# Mutating a minibinder against an Actinomadura peptidase inhibitor family I36 protein

The target is a peptidase inhibitor family I36 protein from Actinomadura.

Target sequence: MASTGATAAHAAAFAEGSDHRAIAGTGACTTGRFCLWGDRNYDPPLVARIPPVPGGQYVVLEYAAFSGYNATNQGQYVYEAYDANDCAGARAYIPPYTHFRDITTSGLDRISCVTHS

Starting binder sequence: MEENIPKEVLEFAKKMFPDMVKIEKVSGPLILKDGRIEEDLLKPTKKGKPVYRVTLKNGRIFYIAIK

A model of the two together, with the target as the first chain:
Amino acid sequence: MASTGATAAHAAAFAEGSDHRAIAGTGACTTGRFCLWGDRNYDPPLVARIPPVPGGQYVVLEYAAFSGYNATNQGQYVYEAYDANDCAGARAYIPPYTHFRDITTSGLDRISCVTHS
Amino acid sequence: MEENIPKEVLEFAKKMFPDMVKIEKVSGPLILKDGRIEEDLLKPTKKGKPVYRVTLKNGRIFYIAIK
Repeated sequence: MASTGATAAHAAAFAEGSDHRAIAGTGACTTGRFCLWGDRNYDPPLVARIPPVPGGQYVVLEYAAFSGYNATNQGQYVYEAYDANDCAGARAYIPPYTHFRDITTSGLDRISCVTHS
Repeated sequence: MEENIPKEVLEFAKKMFPDMVKIEKVSGPLILKDGRIEEDLLKPTKKGKPVYRVTLKNGRIFYIAIK
């Protein structure tokens, strides 16, 4: 039985943010979606839950993201910035079915733009 | 005047955002609401392709473009 909650004991997904009943780590991210959160460790808010961005296109987020889960079968690139032609600046490749807790460990200040691999 | 959304962009938007209620061409600089950083992230360095703002029924905003 789960303990009293509010503890990080054994990292039950919702126990990670027990003081702020965390949304399950990647549980909000249904299969087929690329999901990004506005704080580290999948902490709210959920900034994006979108299909994989196809080739030749890009999507800019209204709010910066810092963690994510690629629940799709297509790799995606996340970028720090963008311009009128493309995502721009530092980037990281997010393979299929890969989660990351803190994009800043990959050299980005934040995620603002998403495009296809 | 007229603001045609190219069919290619519209199809992209509909595929990505089935609950889209509005799409519009963005004029001028775009300033994003960033909980950590507030900067103008759209900086035209030359004649670039247009960017479009998509509004979803829950009020969420995304910007999209064709490369």

All structures and binding outcomes here are computational predictions, and none has been measured.

## 1. R36K, I37V and A65L

If the starting binder is given R36K, I37V and A65L, it is predicted to bind far worse. Binder Arg36 and Ile37 have no steady contacts, whereas Ala65 lies against target Tyr58, backbone hydrogen-bonded to backbone. Leucine may crowd this pairing, but the candidate cannot be placed reliably and no mutation is isolated.

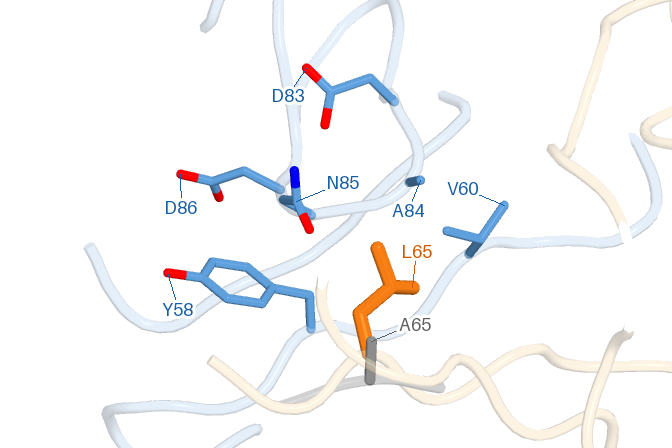
A65L near target Tyr58, Val60 and Asn85, with the old side chain gray, the new one orange and target residues blue. Dashes in these pictures mark polar contacts in a single prediction; a bond that most other predictions lack is treated as absent in the text.

## 2. K67F

Bearing K67F, the binder is expected to bind much less strongly. Its Lys67 forms a salt bridge with target Asp86 and hydrogen-bonds to Thr115 and the Gly56 backbone. Phenylalanine's side chain offers neither charge nor a hydrogen-bond donor, a plausible reason why no convincing complex emerges.

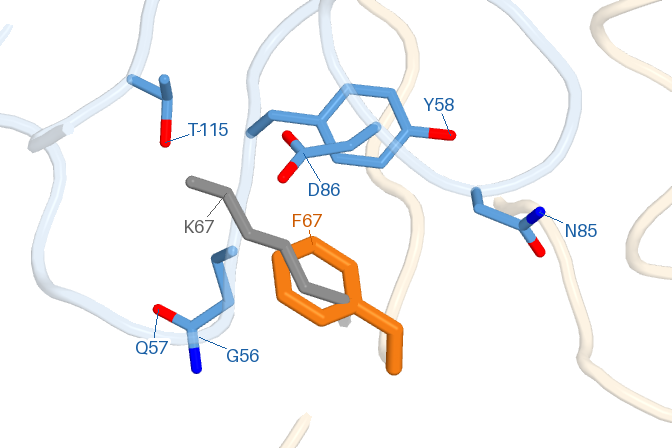
K67F among target Gly56, Tyr58, Asp86 and Thr115.

## 3. E39R and L41M

Here E39R and L41M are evaluated, and the result is a looser predicted binder than the incumbent, still the starting design. Neither position steadily touches the target before or after. Binder Lys33 gains contact with target Glu62, while binder Lys49 loses its backbone hydrogen bond to target Asn85, suggesting an indirect effect.

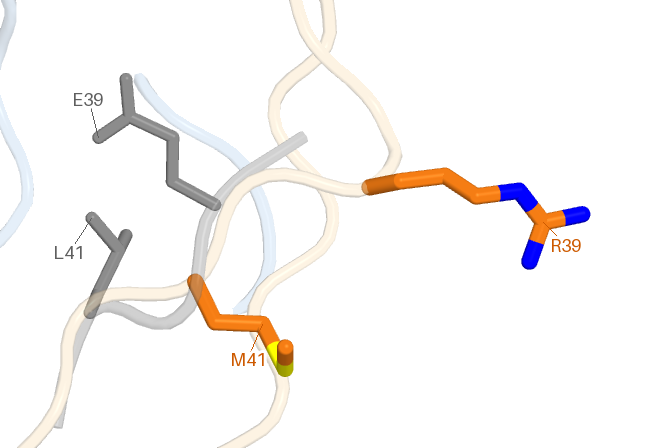
L41M and E39R, with the old binder overlaid on the new pose and no target residue close enough to draw.

## 4. R36L and L41R

Following R36L and L41R, the binder is predicted to bind more weakly. Neither original residue has a steady partner on the target and the candidate's placement is uncertain, so contacts do not explain the decline.

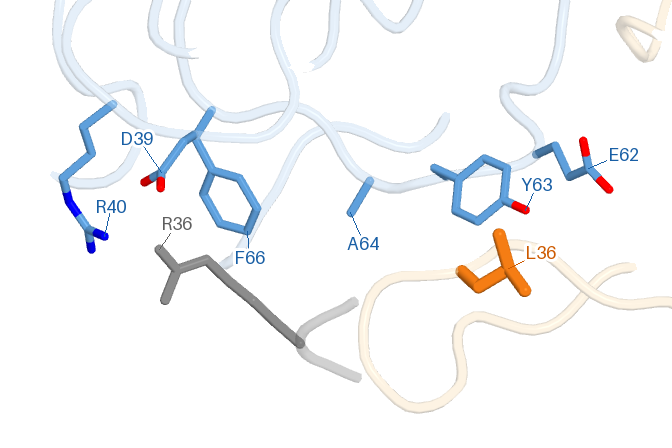
R36L overlaid on the earlier pose, near target Glu62, Tyr63 and Ala64.

## 5. L41Y, K46T and I64V

Given L41Y, K46T and I64V, the binder is expected to bind better. Its positions 41 and 46 still lack steady contacts, and Val64 grazes target Tyr58 and Val59 as isoleucine does. New packing between binder Val51 and target Tyr82 may contribute, though no single mutation can be credited. All three pass into the new incumbent.

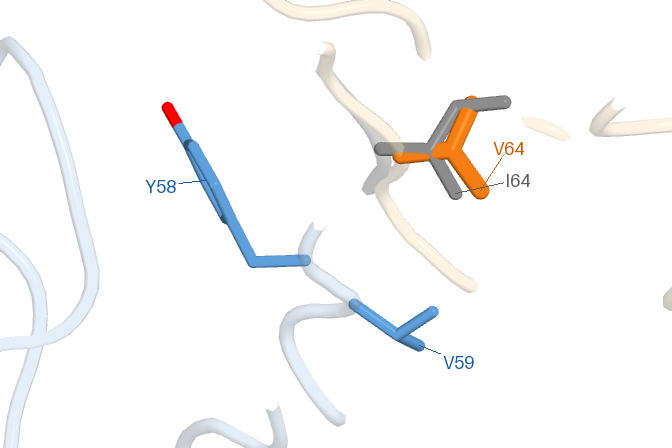
I64V beside target Tyr58 and Val59, with the old binder overlaid on the new pose.

## 6. V51L and R60Y

Bearing V51L and R60Y, the binder has far weaker predicted binding. In the incumbent, Val51 rests on target Tyr82 and Arg60 on target Phe14. The larger leucine or the rigid, uncharged tyrosine could fit poorly, but without a dependable pose the cause stays open.

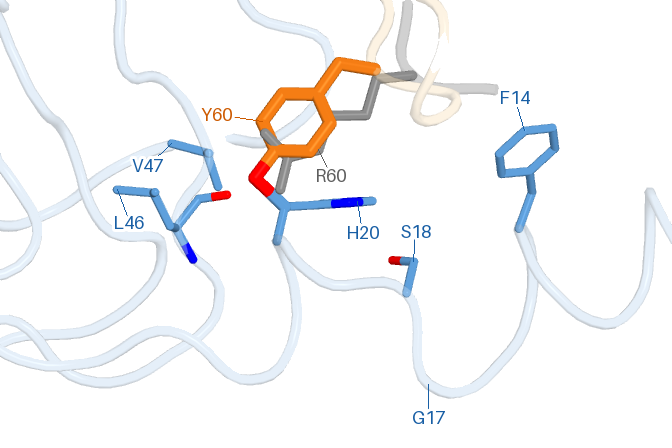
R60Y near target Phe14, Leu46 and Val47.

## 7. K67N

The mutation evaluated is K67N, and the modelled binder is far looser than the incumbent. The pose shifts, and binder Asn67 keeps the backbone bond to target Gly56 and adds a hydrogen bond to Tyr58, but loses Gln57, Asp86 and Thr115. Binder Arg60 gains a bond to the target Leu46 backbone without compensating. As with K67F, lysine's reach and positive charge appear to matter.

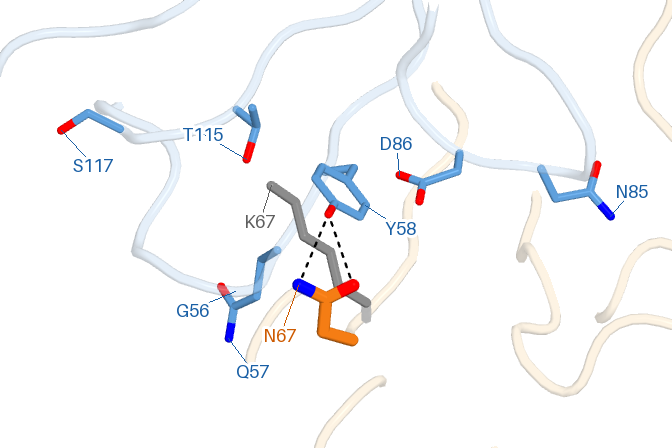
K67N among target Gly56, Tyr58, Asp86 and Thr115.

## 8. G48D, Y63R and V64F

Following G48D, Y63R and V64F, computed binding is much weaker. In the incumbent, Tyr63 pairs with and packs against target Val60, while Gly48 and Val64 only brush the target. No trustworthy pose results. Losing the aromatic cover over target Val60, adding bulk next door or replacing a flexible glycine could each be responsible.

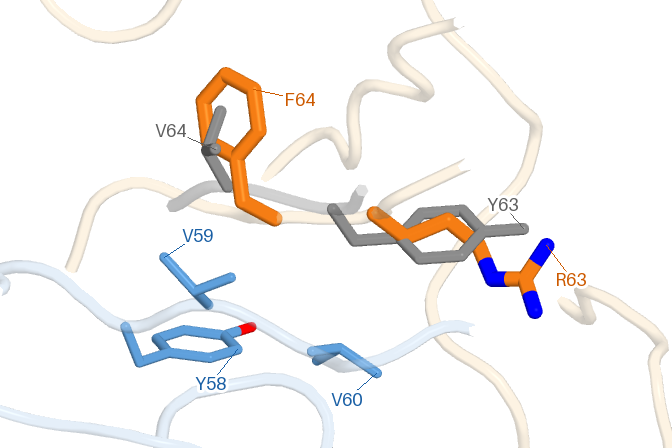
Y63R and V64F along target Tyr58, Val59 and Val60.

## 9. R36Y and A65L

If the binder receives R36Y and A65L, it is predicted to bind far worse. In this incumbent, Arg36 makes a salt bridge with target Glu62 and a hydrogen bond to target Tyr63. Tyrosine cannot supply that charge. As in candidate 1, the complex is ill defined, and the shared A65L raises suspicion that leucine is too bulky there.

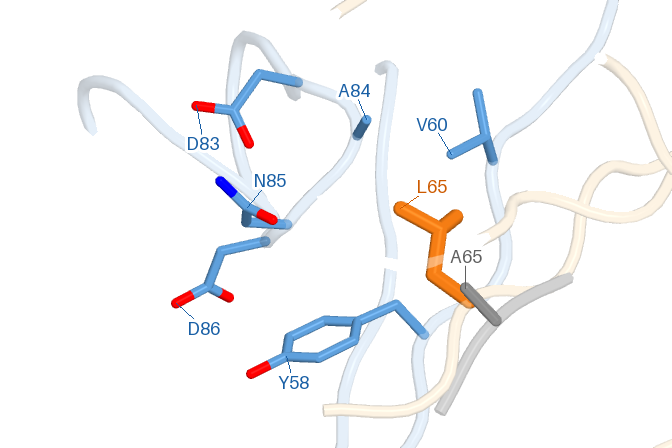
A65L near target Tyr58, Val60 and Asp86.

## 10. L32Q, R36Y and K67F

Carrying L32Q, R36Y and K67F, the binder is modelled as binding much less strongly. In a shifted pose, its residue 32 leaves target Arg110 and hydrogen-bonds to Ser112 and the Glu80 and Tyr82 backbones. Binder Tyr36 and Phe67 retain some packing, but the salt bridges to target Glu62 and Asp86 disappear. The new bonds seem poor compensation, and K67F is already damaging alone in candidate 2.

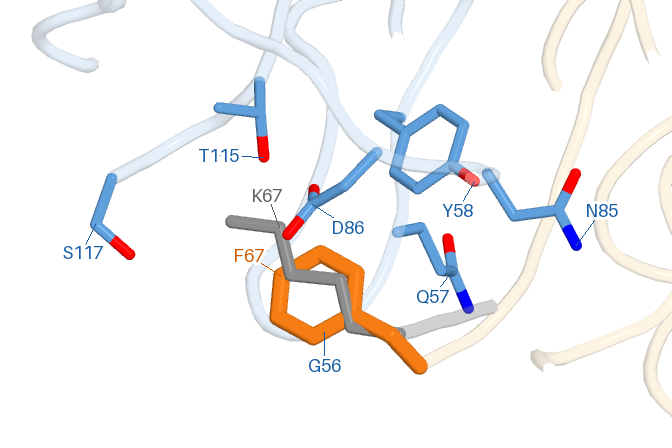
K67F near target Gly56, Gln57, Tyr58 and Asp86.

## 11. K15Y

It is K15Y that is evaluated, and the result is a tighter predicted binder than the incumbent. Binder Lys15 scarcely reaches target Pro51, whereas tyrosine packs against Pro51 and Pro54 and hydrogen-bonds to the Pro52 backbone. Aromatic rings sit well on prolines, which probably explains the gain together with the added bond. Binder Phe12 also picks up target Tyr58, and binder Arg60 the target Leu46 backbone. K15Y is carried forward.

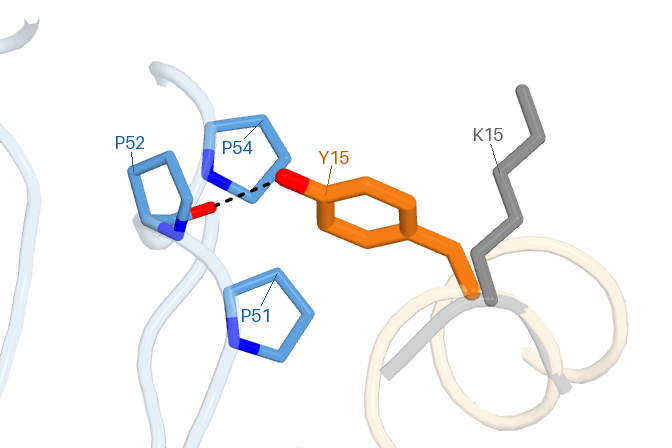
K15Y beside target Pro51, Pro52 and Pro54.

## 12. Y63M, A65Q and K67L

After Y63M, A65Q and K67L, the binder is expected to bind far more weakly. These positions pair with the backbones of target Val60, Tyr58 and Gly56, respectively. The candidate removes a ring, enlarges a small residue and drops a charge, and it has no reliable pose. Backbone pairing seemingly depends on suitable side chains.

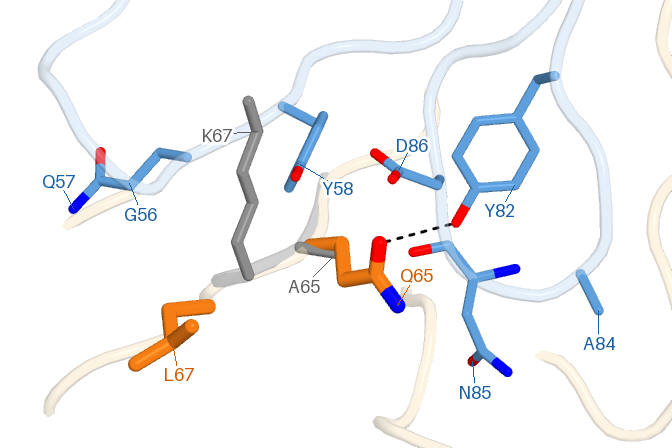
K67L and A65Q near target Gly56, Tyr58 and Asp86.

## 13. L30V

If given L30V, the binder is predicted to bind worse. Its Leu30 spans target Val60 and Tyr82, and the shorter valine holds neither steadily. Binder Leu32 also loses target Arg110, and binder Arg36 its packing and salt bridge with target Glu62. This patch appears to need reach as well as hydrophobicity.

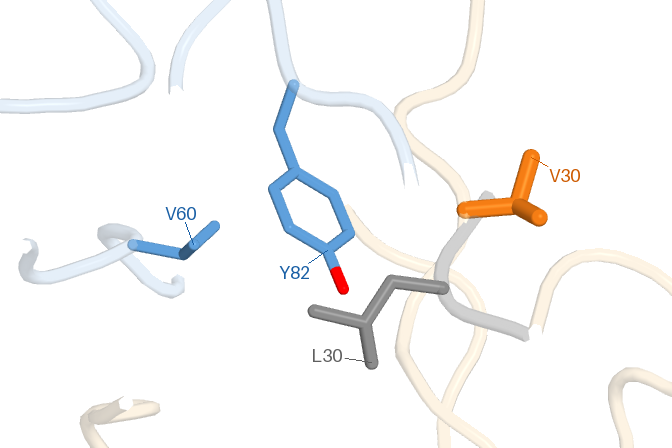
L30V facing target Val60 and Tyr82.

## 14. Y15R and R60A

Bearing Y15R and R60A, the binder is computed to bind less strongly. Its Arg15 merely skims target Pro51, giving up tyrosine's proline packing and hydrogen bond. Binder Ala60 loses arginine's bonds to the target Leu46 and Val47 backbones. Either loss could outweigh a new contact between binder Phe62 and target Ile50.

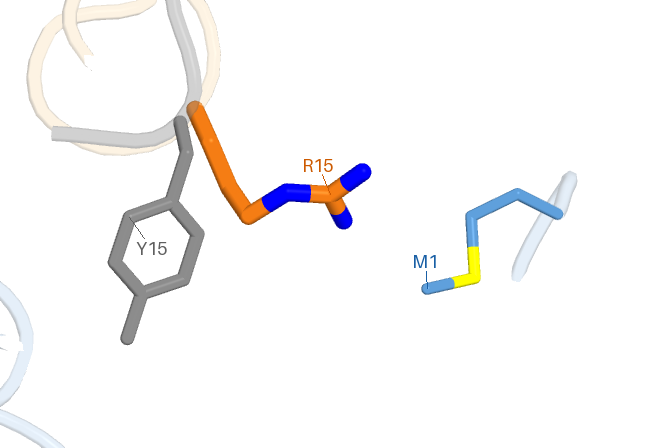
Y15R with target Met1, the old binder overlaid on the new pose.

## 15. R36A and K49R

Under evaluation are R36A and K49R, which yield a far looser predicted binder than the incumbent. Binder Arg49 preserves the backbone hydrogen bond to target Asn85. Binder Ala36 still touches target Tyr63 but loses the packing and salt bridge with Glu62. That loss is the likelier cause, although the mutations are not separated.

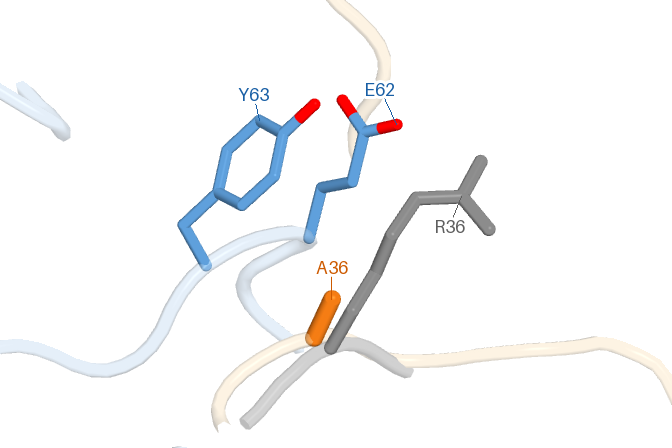
R36A beside target Glu62 and Tyr63.

## 16. T46S and V64A

Following T46S and V64A, the binder is predicted to bind about as strongly as before. Its position 46 stays in glancing contact around target Ala84, as does its position 64 with target Tyr58, and binder Phe17 gains target Val59. Both mutated side chains seem to contribute little, and the incumbent stands.

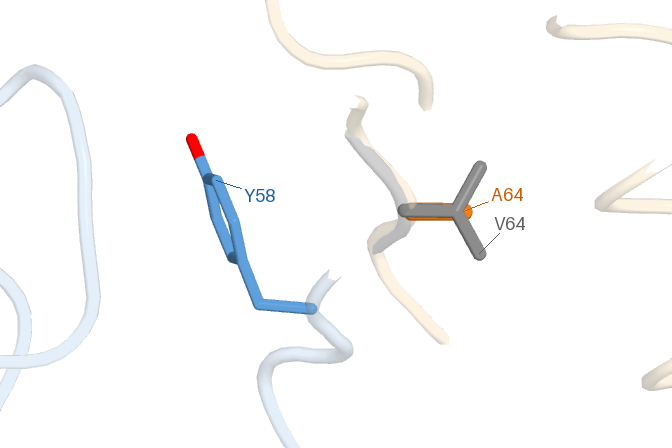
V64A beside target Tyr58, with the old binder overlaid on the new pose.

## 17. F12Q and L32D

Given F12Q and L32D, the binder is expected to bind far worse. Its Phe12 nestles among target Val53, Pro54, Gln57 and Tyr58, and its Leu32 leans on target Arg110. Although aspartate could in principle pair with arginine, no credible complex forms. Lost hydrophobic packing at either site is a reasonable explanation.

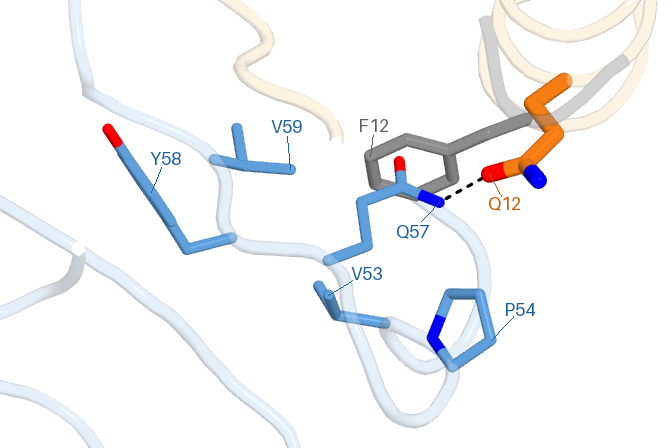
F12Q among target Val53, Pro54, Gln57 and Tyr58.

## 18. P29R and Y63W

Bearing P29R and Y63W, the binder is predicted to bind more strongly. Its Trp63 keeps the backbone pairing and packing with target Val60, and the larger ring also reaches Glu62. Binder position 29 has no steady contact either way, which points to tryptophan without excluding an indirect effect of P29R. Both mutations are kept.

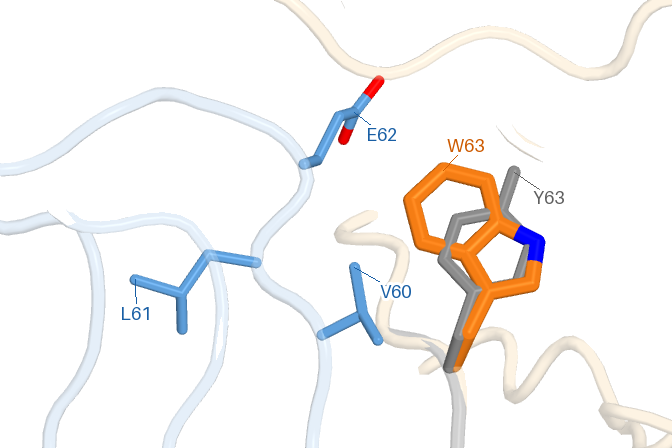
Y63W beside target Val60, Leu61 and Glu62.

## 19. K49V and R60N

It is K49V and R60N that are evaluated, and the modelled binder is looser than the incumbent. Binder Val49 gains packing against target Tyr58, and binder Gly48 a backbone bond to target Asn85. Binder Asn60, however, loses the target Leu46 and Val47 backbones. As in candidate 14, shortening Arg60 may be costly, though neither candidate isolates it.

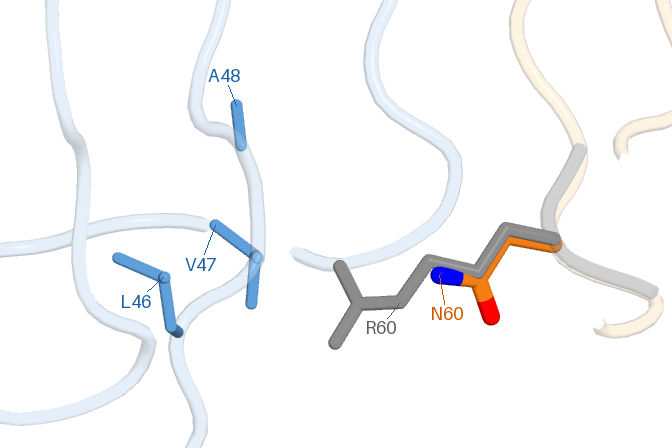
R60N near target Leu46, Val47 and Ala48.

## The resulting design and what the target wants

Candidate 18 is the best design overall, with far better predicted binding than the start. It carries K15Y, P29R, L41Y, K46T, Y63W and I64V.

Final binder sequence: MEENIPKEVLEFAKYMFPDMVKIEKVSGRLILKDGRIEEDYLKPTTKGKPVYRVTLKNGRIFWVAIK

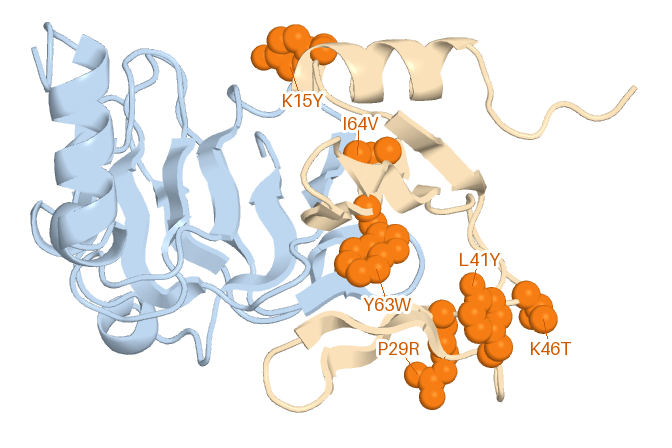
The final complex, with the target pale blue, the binder pale orange and side chains that differ from the start as orange spheres.

The predictions favor a binder whose positions 63, 65 and 67 pair with the backbones of target Val60, Tyr58 and Gly56. A large aromatic at 63 and a small residue at 65 appear suitable, though that evidence comes from combined mutations. Lysine at 67 outperforms phenylalanine and asparagine, but its salt bridge to target Asp86 is absent from the final model, so charge may not be the whole reason.

Around this strand, the predictions favor binder Tyr15 against the target's proline-rich loop and binder Leu30 across target Val60 and Tyr82, each supported by a single mutation. Less directly, they support keeping the binder's hydrophobic Phe12 and Leu32, its Arg36 opposite target Glu62, and its Arg60 within reach of target Leu46 and Val47. Binder Met16, Phe17 and Phe62 add nonpolar packing but are untested, while positions 46 and 64 tolerate smaller residues. The changes to avoid, on these predictions, are adding bulk at binder position 65, shortening Leu30, making the hydrophobic contacts polar, and removing the long basic side chains at 36, 60 and 67.